# Antibody changes on the strand face of an archaeal RNA polymerase

The surface covered here is a run of neighboring strands with exposed phenylalanines, set among lysines, an arginine and several glutamates. It belongs to a DNA-directed RNA polymerase from Candidatus Aenigmatarchaeota archaeon; the sequence may be one domain of it. The binder is an antibody Fv. Every structure and every binding effect described below is computed, not measured.

Target sequence: MGAFRYVTNRTLADKEGNADAGRIKAFVKNGSDMLEGEYKCPGCGNEGMINQFFKRPISVKCENCGFLMKLPKLKGKK

Starting antibody, heavy and light chains: VH: QVQLVQSGAEVKKPGSSVKVSCKASGGNFDLLVISWVRQAPGQGLEWMGGIDLFSGTTNYAQKFQGRVTITADESTSTAYMELSSLRSEDTAVYYCARNKAGSFDPYIAYWGRGTLVTVSS VL: DIQMTQSPSTLSASVGDRVTITCRASEGISNDLAWYQQKPGKAPKLLIYKASSLASGVPSRFSGSRSGTEFTLTISSLQPDDFATYYCQQYYSSIWTFGGGTKVEIK

Modelled complex:
């Protein structure tokens, strides 16, 4: 799609460091300040939707268990 | 509610093209994986191809490579399938289908009602 | 393309029978297999995803299982509403394929 000013599609580690416990897929459309997407919580496995103000570093809270999905700031590679 | 509304039935001559539309509502369009599946009279289901709207990646079954084009328009939440160089054996019901919103598994969860395309001389 | 060989092509059964339908994948597809039910003149309907997970609203008499590359759909006690055609479909590769279908008919 070339319509996004930000994208991420990555796995998320749980508290024990298991690297593939969860996942996040999210984007910000050109001309938008909203982060939209979906997640699989690494804490409880809950799958949910993302629709929140875009601010880096990204932090998304699981609606089921409260696990805080934090994304480190990346250099734009991967 | 999830809804897939397809364009109406078409009658086409051999050698022409058809473009079927599929308007998707009920979820974030840019997260969907949309498939096109056809079924000739009395025959089984045949996957033609699909588009992952997040990545923009399209994939086509080898049988249709070169004849099918799948596109989408974000502003209208509509996917399209165009099949060119039509033959009588392309007479079929053409379904659009999509995955479940909020799921990372791309399996087809919802189907459109289908569009009958008849190719006759 | 991954070939899905579905058997039998047609099955005659009575209400109350246990029905078993199989699909064999030509190569490993993990658990990335779905089962669909289709009645004449209607769009297909999802029954099972991830080989064994029951879709929302699907009766518990339906179940799915996997052994290697062989996948099985089971109807524990056939009901009148279950006379239909059933399809398996792999979504493991970038190119998806359906099995040839199994028509379940009244005996």
């Amino acid at each position: 799609m070339g319509a996004f000013r930000y994208v991420t599609n990555r796995t998320l580690a749980d508290k024990e460091g298991n690297a593939d416990a969860g996942r996040i897929k999210a984007f910000v459309k050109n001309g938008s300040d909203m982060l939209e997407g979906e997640y699989k919580c690494p804490g409880c496995g809950n799958e949910g939707m993302i629709n929140q103000f875009f601010k880096r570093p990204i932090s998304v809270k699981c609606e089921n268990c409260g696990f805080l999905m934090k994304l480190p700031k990346l250099k734009g590679k991967k | 509610q999830v809804q897939l509304v397809q364009s109406g039935a078409e009658v086409k001559k051999p050698g022409s093209s058809v473009k079927v539309s599929c308007k998707a509502s009920g979820g974030n369009f840019d997260l969907l994986v949309i498939s096109w599946v056809r079924q000739a009279p009395g025959q089984g289901l045949e996957w033609m191809g699909g588009i992952d709207l997040f990545s923009g990646t399209t994939n086509y079954a080898q049988k249709f490579q070169g004849r099918v084009t799948i596109t989408a328009d974000e502003s209208t939440s509509t996917a399209y399938m165009e099949l060119s160089s039509l033959r009588s054996e392309d007479t079929a019901v053409y379904y659009c289908a999509r995955n479940k919103a909020g799921s990372f598994d791309p399996y087809i969860a919802y189907w459109g009602r289908g569009t009958l395309v008849t190719v006759s001389s | 393309d991954i070939q899905m060989t579905q058997s039998p092509s047609t099955l005659s059964a009575s209400v109350g029978d246990r029905v078993t339908i199989t699909c064999r994948a030509s190569e490993g597809i993990s658990n990335d297999l779905a089962w669909y039910q289709q009645k004449p003149g209607k769009a297909p309907k999802l029954l099972i995803y991830k080989a064994s997970s029951l879709a929302s609203g699907v009766p518990s008499r339906f179940s799915g299982s996997r052994s290697g590359t062989e996948f099985t759909l089971t109807i524990s006690s056939l009901q009148p509403d279950d006379f239909a055609t059933y399809y398996c479909q792999q979504y493991y590769s970038s190119i998806w394929t359906f099995g040839g279908g199994t028509k379940v008919e009244i005996k």

Residues are numbered straight along each chain. In the starting model the heavy chain makes all the main contacts. In CDR-H1, heavy Asn28 hydrogen-bonds to target Glu36, heavy Asp30 packs on target Phe4 and Phe27 and forms a salt bridge with Lys29, and heavy Leu31 lies on target Lys25, Phe27, Gly37 and Glu38. In CDR-H2, heavy Phe54 covers target Asn9, Lys25, Ala26 and Phe27. In CDR-H3, the backbone of heavy Gly102 hydrogen-bonds to target Glu38, while heavy Phe104 spans target Arg23, Ile24, Lys25, Glu38, Tyr39 and Lys40. This is the first working design.

**Round 1.** The changes are heavy L53V/F54W, side by side in CDR-H2. Together they are predicted to be strongly deleterious, and the working design stays as it is. Leu53 only grazes target Met1, whereas Phe54 packs on Asn9, Lys25, Ala26 and Phe27. The model gives no reliable placement for either new side chain. Trp is larger than Phe and may not fit the same space, though the pair is not separated.

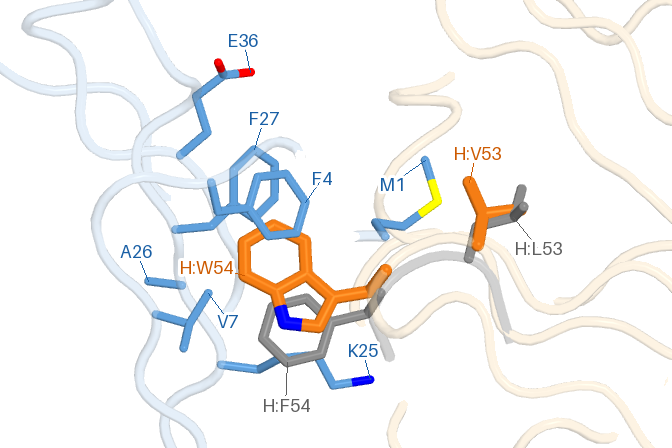
Heavy L53V/F54W laid onto the earlier pose, near target Phe4, Lys25 and Phe27, with old side chains gray, new ones orange and target residues blue. The close-ups each come from a single predicted structure, whose polar contacts are dashed; the text follows the consensus of the predictions, so the two can differ.

**Round 2.** Heavy L31F in CDR-H1 is joined by heavy G56S in CDR-H2. Predicted binding is greatly reduced, so neither change is kept. Leu31 sits on target Lys25, Phe27, Gly37 and Glu38; Gly56 has only a slight contact with Met1. Where the new side chains settle is uncertain. The extra bulk of Phe at position 31 is one possible cause, but Ser56 cannot be excluded.

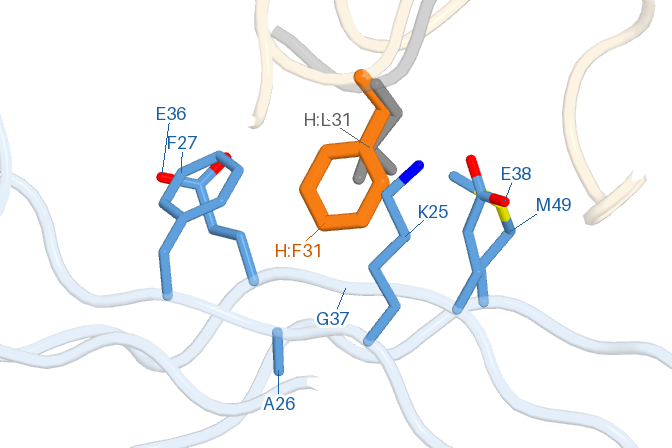
Heavy L31F beside target Lys25, Phe27, Gly37 and Glu38.

**Round 3.** Four heavy-chain changes arrive together: D30P/L31I in CDR-H1, L53V in CDR-H2 and G102D in CDR-H3. The set ranks worse than the working design, which is retained. Before the changes, Asp30 and Leu31 hold target Phe4, Phe27 and Lys29 along with the Lys25 to Glu38 area, and the Gly102 backbone bonds to Glu38. No new contacts can be read with confidence. Asp102 would bring a negative charge close to target Glu38, a likely handicap, but its share of the loss is unknown.

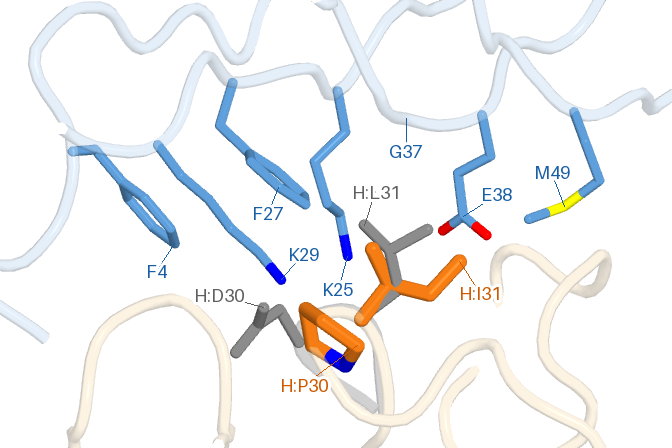
Heavy D30P/L31I laid onto the earlier pose, near target Phe4, Phe27, Lys29 and Glu38.

**Round 4.** Here the heavy chain takes F54Y/G56Y in CDR-H2 and S103Y/F104H in CDR-H3. The combination is predicted to be deleterious and is not carried forward. Phe54 and Phe104 are two broad packing residues, while Gly56 and Ser103 make only light contact, with target Met1 and with Glu38 and Glu47. The new arrangement is unresolved. His is smaller and more polar than Phe, so it may cover the Arg23 to Lys40 patch less well; the other three changes could matter as much.

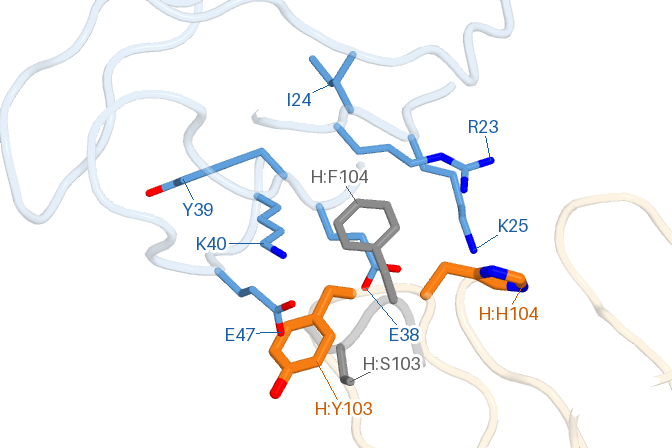
Heavy S103Y/F104H laid onto the earlier pose, near target Arg23, Lys25, Glu38, Lys40 and Glu47.

**Round 5.** The changes are heavy N28Y in CDR-H1 and heavy F54V in CDR-H2. Predicted binding is much reduced, leaving the working design in place. Asn28 starts with a hydrogen bond to target Glu36, and Phe54 with its packing on Asn9, Lys25, Ala26 and Phe27. Neither replacement has a dependable position. Val is much smaller than Phe and probably covers less of that surface, but the effect of Tyr28 is not isolated.

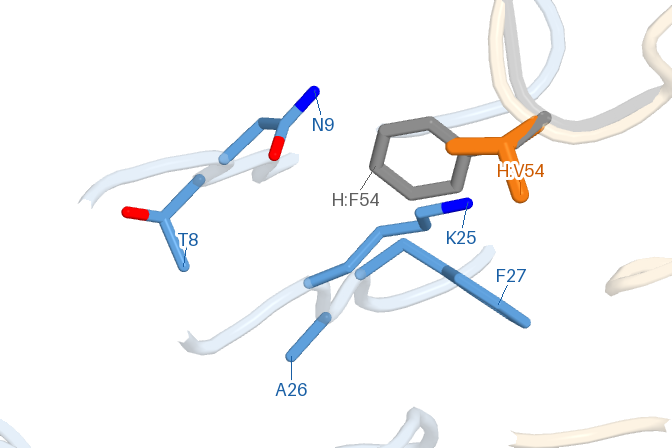
Heavy F54V laid onto the earlier pose, near target Asn9, Lys25, Ala26 and Phe27.

**Round 6.** Heavy D30S in CDR-H1 is paired with heavy F104Y in CDR-H3. The pair is predicted to be neutral, so the working design does not change. Ser30 still packs on target Phe4 and Phe27 but gives up the salt bridge with Lys29. Tyr104 keeps only Arg23 and Lys40 from the old packing and gains a hydrogen bond from its backbone to Glu47. The contacts suggest gains and losses that roughly cancel.

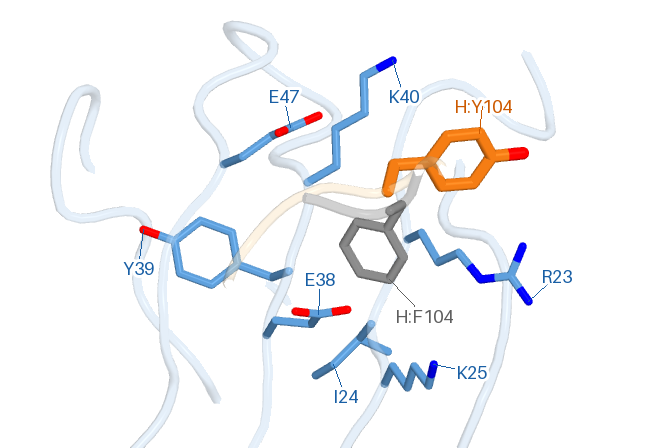
Heavy F104Y near target Arg23, Lys25, Glu38, Lys40 and Glu47.

**Round 7.** All three heavy-chain loops change at once: D30I/L31Y, F54L and F104S. This set is predicted to be strongly deleterious and is dropped. Every one of these positions has substantial contacts in the working design, and none of the new side chains can be placed reliably. Ser104 lacks the aromatic ring that spreads over target Arg23 to Lys40, which may contribute, but four simultaneous changes cannot be ranked against each other.

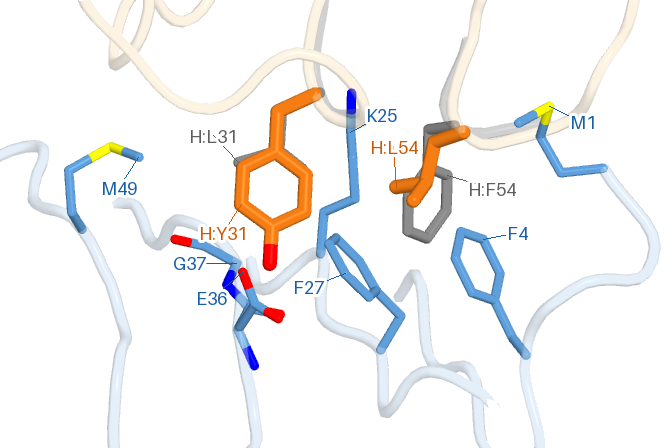
Heavy L31Y/F54L laid onto the earlier pose, near target Phe4, Lys25, Phe27 and Gly37.

**Round 8.** Heavy N28D/L31Y changes two positions in CDR-H1. The result ranks worse, and the working design is kept. Asn28 is hydrogen-bonded to target Glu36, and Leu31 rests on Lys25, Phe27, Gly37 and Glu38; the contacts of their replacements are unclear. Asp28 would set a negative charge near Glu36, so repulsion is a reasonable suspicion. The larger Tyr31 may also play a part.

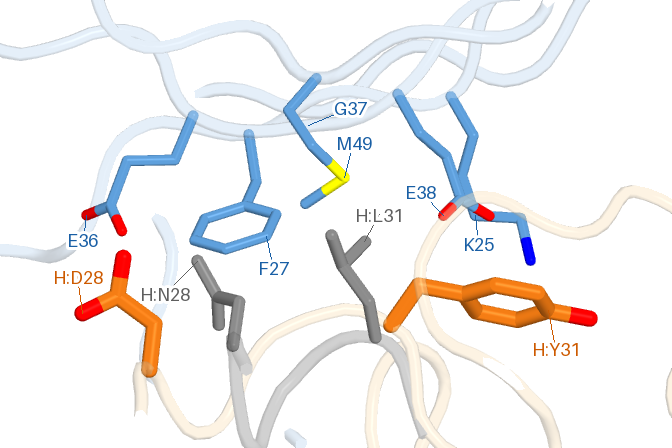
Heavy N28D/L31Y laid onto the earlier pose, near target Phe27, Glu36, Gly37 and Glu38.

**Round 9.** The changes are heavy G56L in CDR-H2 and heavy F104Y in CDR-H3. Predicted binding falls a long way, and neither is adopted. Gly56 grazes target Met1; Phe104 covers Arg23 through Lys40. The modelled positions of the new residues are not trustworthy. Because F104Y is also part of the neutral pair in round 6, the bulk added by Leu56 comes under suspicion, though no variant tests it alone.

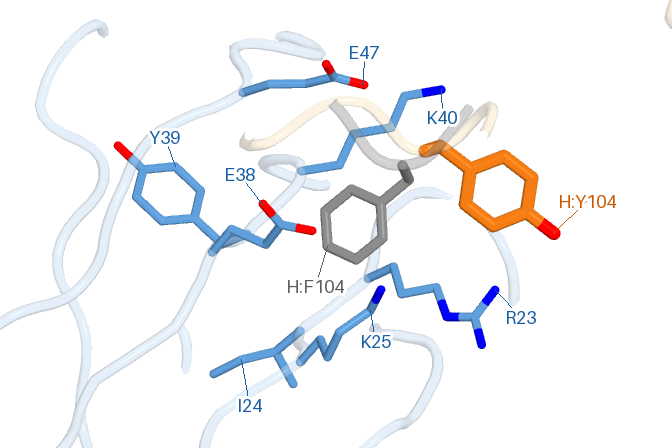
Heavy F104Y laid onto the earlier pose, near target Arg23, Ile24, Tyr39 and Lys40.

**Round 10.** Heavy D30N in CDR-H1 comes with heavy L53M in CDR-H2. The pair is predicted to be strongly beneficial and both changes enter the working design. Asn30 keeps the packing on target Phe4 and Phe27 but, being uncharged, loses the salt bridge with Lys29. Met53 has no lasting contact with the target, where Leu53 had a faint one with Met1. These contacts do not explain so large a gain, nor show which change brings it.

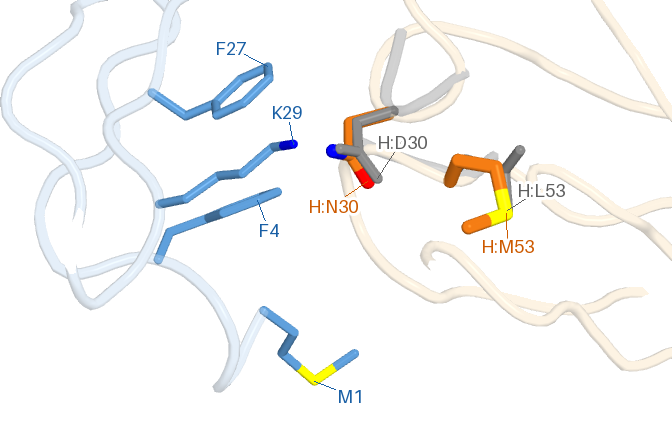
Heavy D30N/L53M near target Met1, Phe4, Phe27 and Lys29.

**Round 11.** Next come heavy A101L/Y107R, both in CDR-H3. Predicted binding is improved, and both are carried forward. Ala101 has only marginal contact with target Glu38 and Met49; Leu101 packs on Met49. Residue 107 has no stable target contact as Tyr or as Arg. The larger hydrophobic side chain meeting Met49 is a plausible source of the gain, but Arg107 is not ruled out.

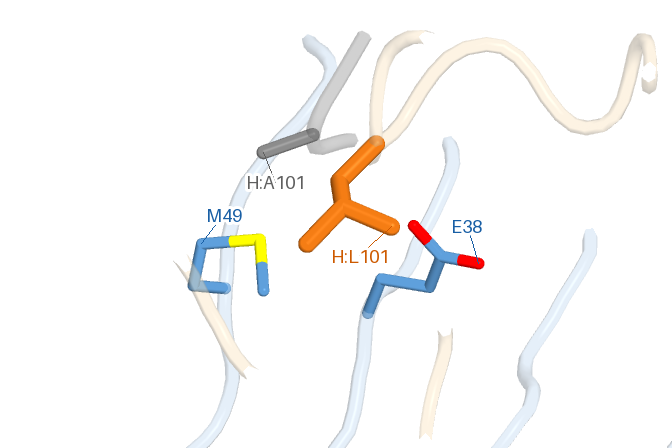
Heavy A101L near target Glu38 and Met49.

**Round 12.** Heavy N28W in CDR-H1 is combined with heavy F54L in CDR-H2. The outcome is predicted to be strongly deleterious, so the working design stands. By now Asn28 packs on target Phe27 as well as bonding to Glu36, and Phe54 covers Asn9, Lys25 and Phe27. No firm contacts can be assigned to Trp28 or Leu54. Leu is smaller than Phe and has no ring, which may weaken the CDR-H2 packing; Trp28 may be equally to blame.

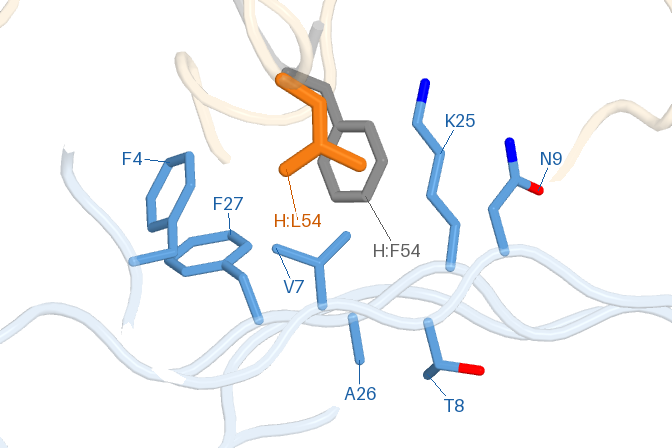
Heavy F54L near target Asn9, Lys25, Ala26 and Phe27.

**Round 13.** The changes are heavy F54R/G56A, both in CDR-H2. They rank far worse, and the working design is unaltered. Phe54 is the main contact here, on target Asn9, Lys25 and Phe27, while Gly56 has no steady partner. The new placements are too uncertain to interpret. Arg54 would put a positive charge near target Lys25, an unfavorable pairing that may account for some of the loss.

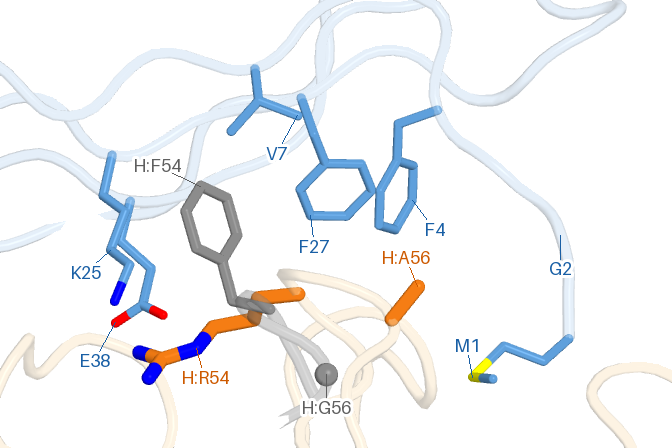
Heavy F54R/G56A near target Met1, Phe4, Lys25 and Phe27.

**Round 14.** Heavy L101P/F104Y alters two CDR-H3 positions. Predicted binding is sharply reduced, and both changes are set aside. Pro101 loses the packing on target Met49, leaving weak contact with Glu38 and Glu47. Tyr104 holds on to Arg23 alone, out of the six residues Phe104 covers. The loss of packing at both positions fits the result, without dividing it between them.

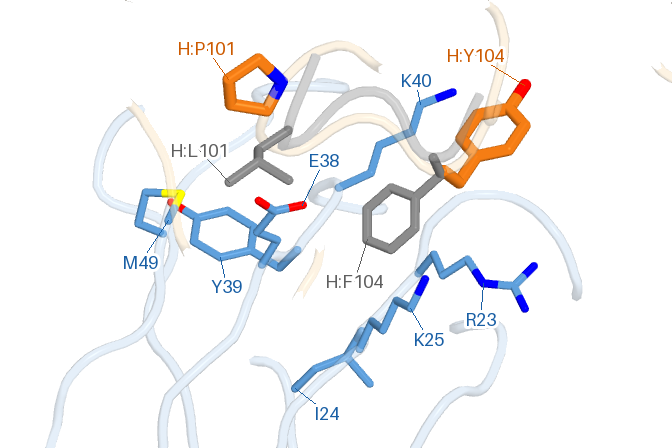
Heavy L101P/F104Y near target Arg23, Lys25, Lys40 and Met49.

**Round 15.** Four changes are made: heavy G102P/F104W/R107Y in CDR-H3 and light D32Y in CDR-L1. The set is predicted to be beneficial and becomes the working design. Pro102 packs on target Glu47 in place of the old backbone bond to Glu38. Trp104 keeps Arg23, Ile24, Lys25, Glu38 and Tyr39 and adds a hydrogen bond to Glu47. Between them, Ser103 now hydrogen-bonds to Lys25 and, through both side chain and backbone, to Glu38. Leu101 loses its packing on Met49. Heavy Tyr107, a return to the starting residue, and light Tyr32 have no steady target contact. The new CDR-H3 contacts probably outweigh those lost, but the credit belongs to the set.

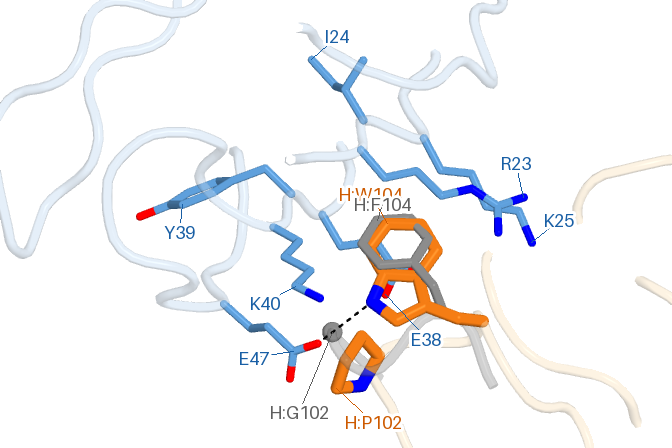
Heavy G102P/F104W near target Arg23, Lys25, Glu38 and Glu47.

**Round 16.** Heavy S55Y in CDR-H2 accompanies heavy W104K in CDR-H3. The pair ranks far worse and is not retained. Tyr55 gains a hydrogen bond to target Asn9, where Ser55 merely brushes Met1. Lys104, however, packs on Arg23 only, giving up the rest of Trp104's contacts. A positive charge beside Arg23 and Lys25 is a likely burden that the new bond does not offset.

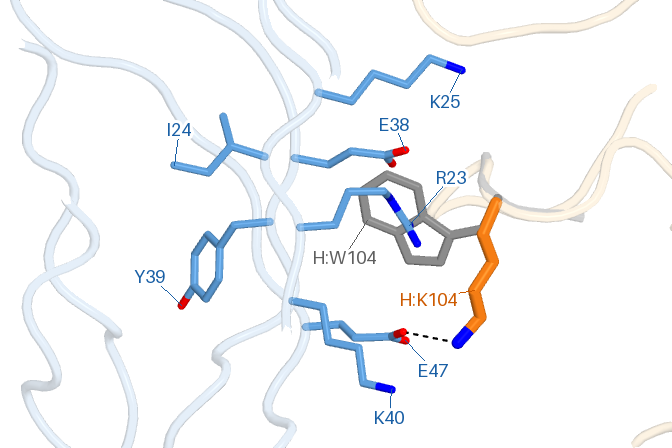
Heavy W104K near target Arg23, Lys25, Glu38 and Glu47.

**Round 17.** The heavy chain takes L31D in CDR-H1 and L101I/P102E/W104E in CDR-H3. Predicted binding is strongly reduced, and the working design is kept. Leu31, Pro102 and Trp104 all have clear packing beforehand, while Leu101 has only a weak touch on target Glu38. The new contacts cannot be determined. Three added negative charges near target Glu38 and Glu47 probably repel, though their separate effects are unknown.

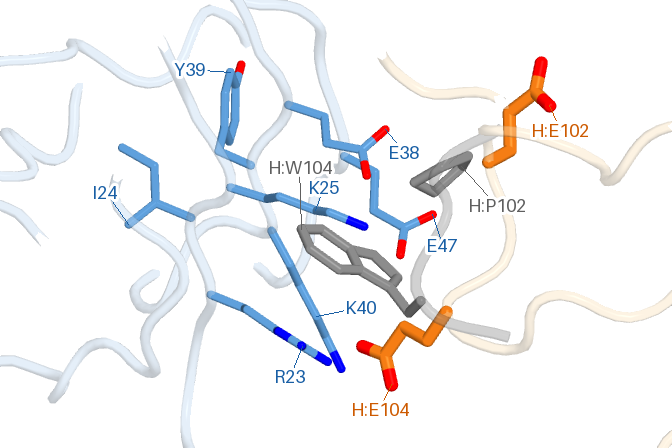
Heavy P102E/W104E laid onto the earlier pose, near target Arg23, Lys25, Glu38 and Glu47.

The best design overall is the one from round 15, predicted to be far better than the start. It carries heavy D30N/L53M/A101L/G102P/F104W and light D32Y.

Final antibody, heavy and light chains: VH: QVQLVQSGAEVKKPGSSVKVSCKASGGNFNLLVISWVRQAPGQGLEWMGGIDMFSGTTNYAQKFQGRVTITADESTSTAYMELSSLRSEDTAVYYCARNKLPSWDPYIAYWGRGTLVTVSS VL: DIQMTQSPSTLSASVGDRVTITCRASEGISNYLAWYQQKPGKAPKLLIYKASSLASGVPSRFSGSRSGTEFTLTISSLQPDDFATYYCQQYYSSIWTFGGGTKVEIK

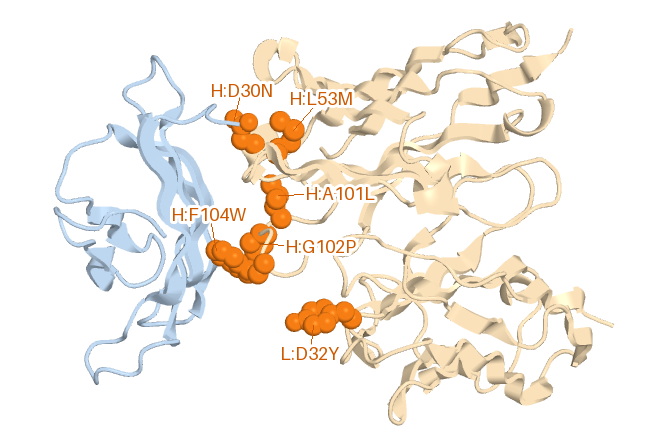
The whole final complex, with the target pale blue, the binder pale orange and the side chains that differ from the start shown as orange spheres.

## What this target wants from a binder

The predictions favor a heavy-chain interface that is hydrophobic at its center and polar at selected edges. Position 54 appears to want Phe: Trp, Tyr, Val, Leu and Arg all occur in losing sets. Position 31 likewise favors Leu over Phe, Ile, Tyr or Asp. At position 28, Asn suits target Phe27 and Glu36, while Tyr, Asp and Trp appear only in losses. Each of these replacements came with other changes, so the preferences are strong hints, not isolated effects.

Position 30 needs packing on target Phe4 and Phe27 more than it needs a charge. Asn belongs to a winning pair and Ser to a neutral one, both without the salt bridge to Lys29. In the final model, framework residue heavy Glu74 makes a salt bridge with that lysine.

In CDR-H3, position 104 favors a broad aromatic side chain, with Trp in the best set. Tyr gives mixed results, and His, Ser, Lys and Glu occur only in losses. Pro at 102 and a small polar Ser at 103 accompany Trp104 in the best design, contacting Glu47, Lys25 and Glu38. Leu at 101 looks favorable, although its packing on Met49 does not persist.

The predictions advise against negative charges facing target Glu36, Glu38 and Glu47, and positive ones beside Arg23 and Lys25. Gly56 is also best left alone: Ser, Tyr, Leu and Ala all appear in losing sets, though never by themselves.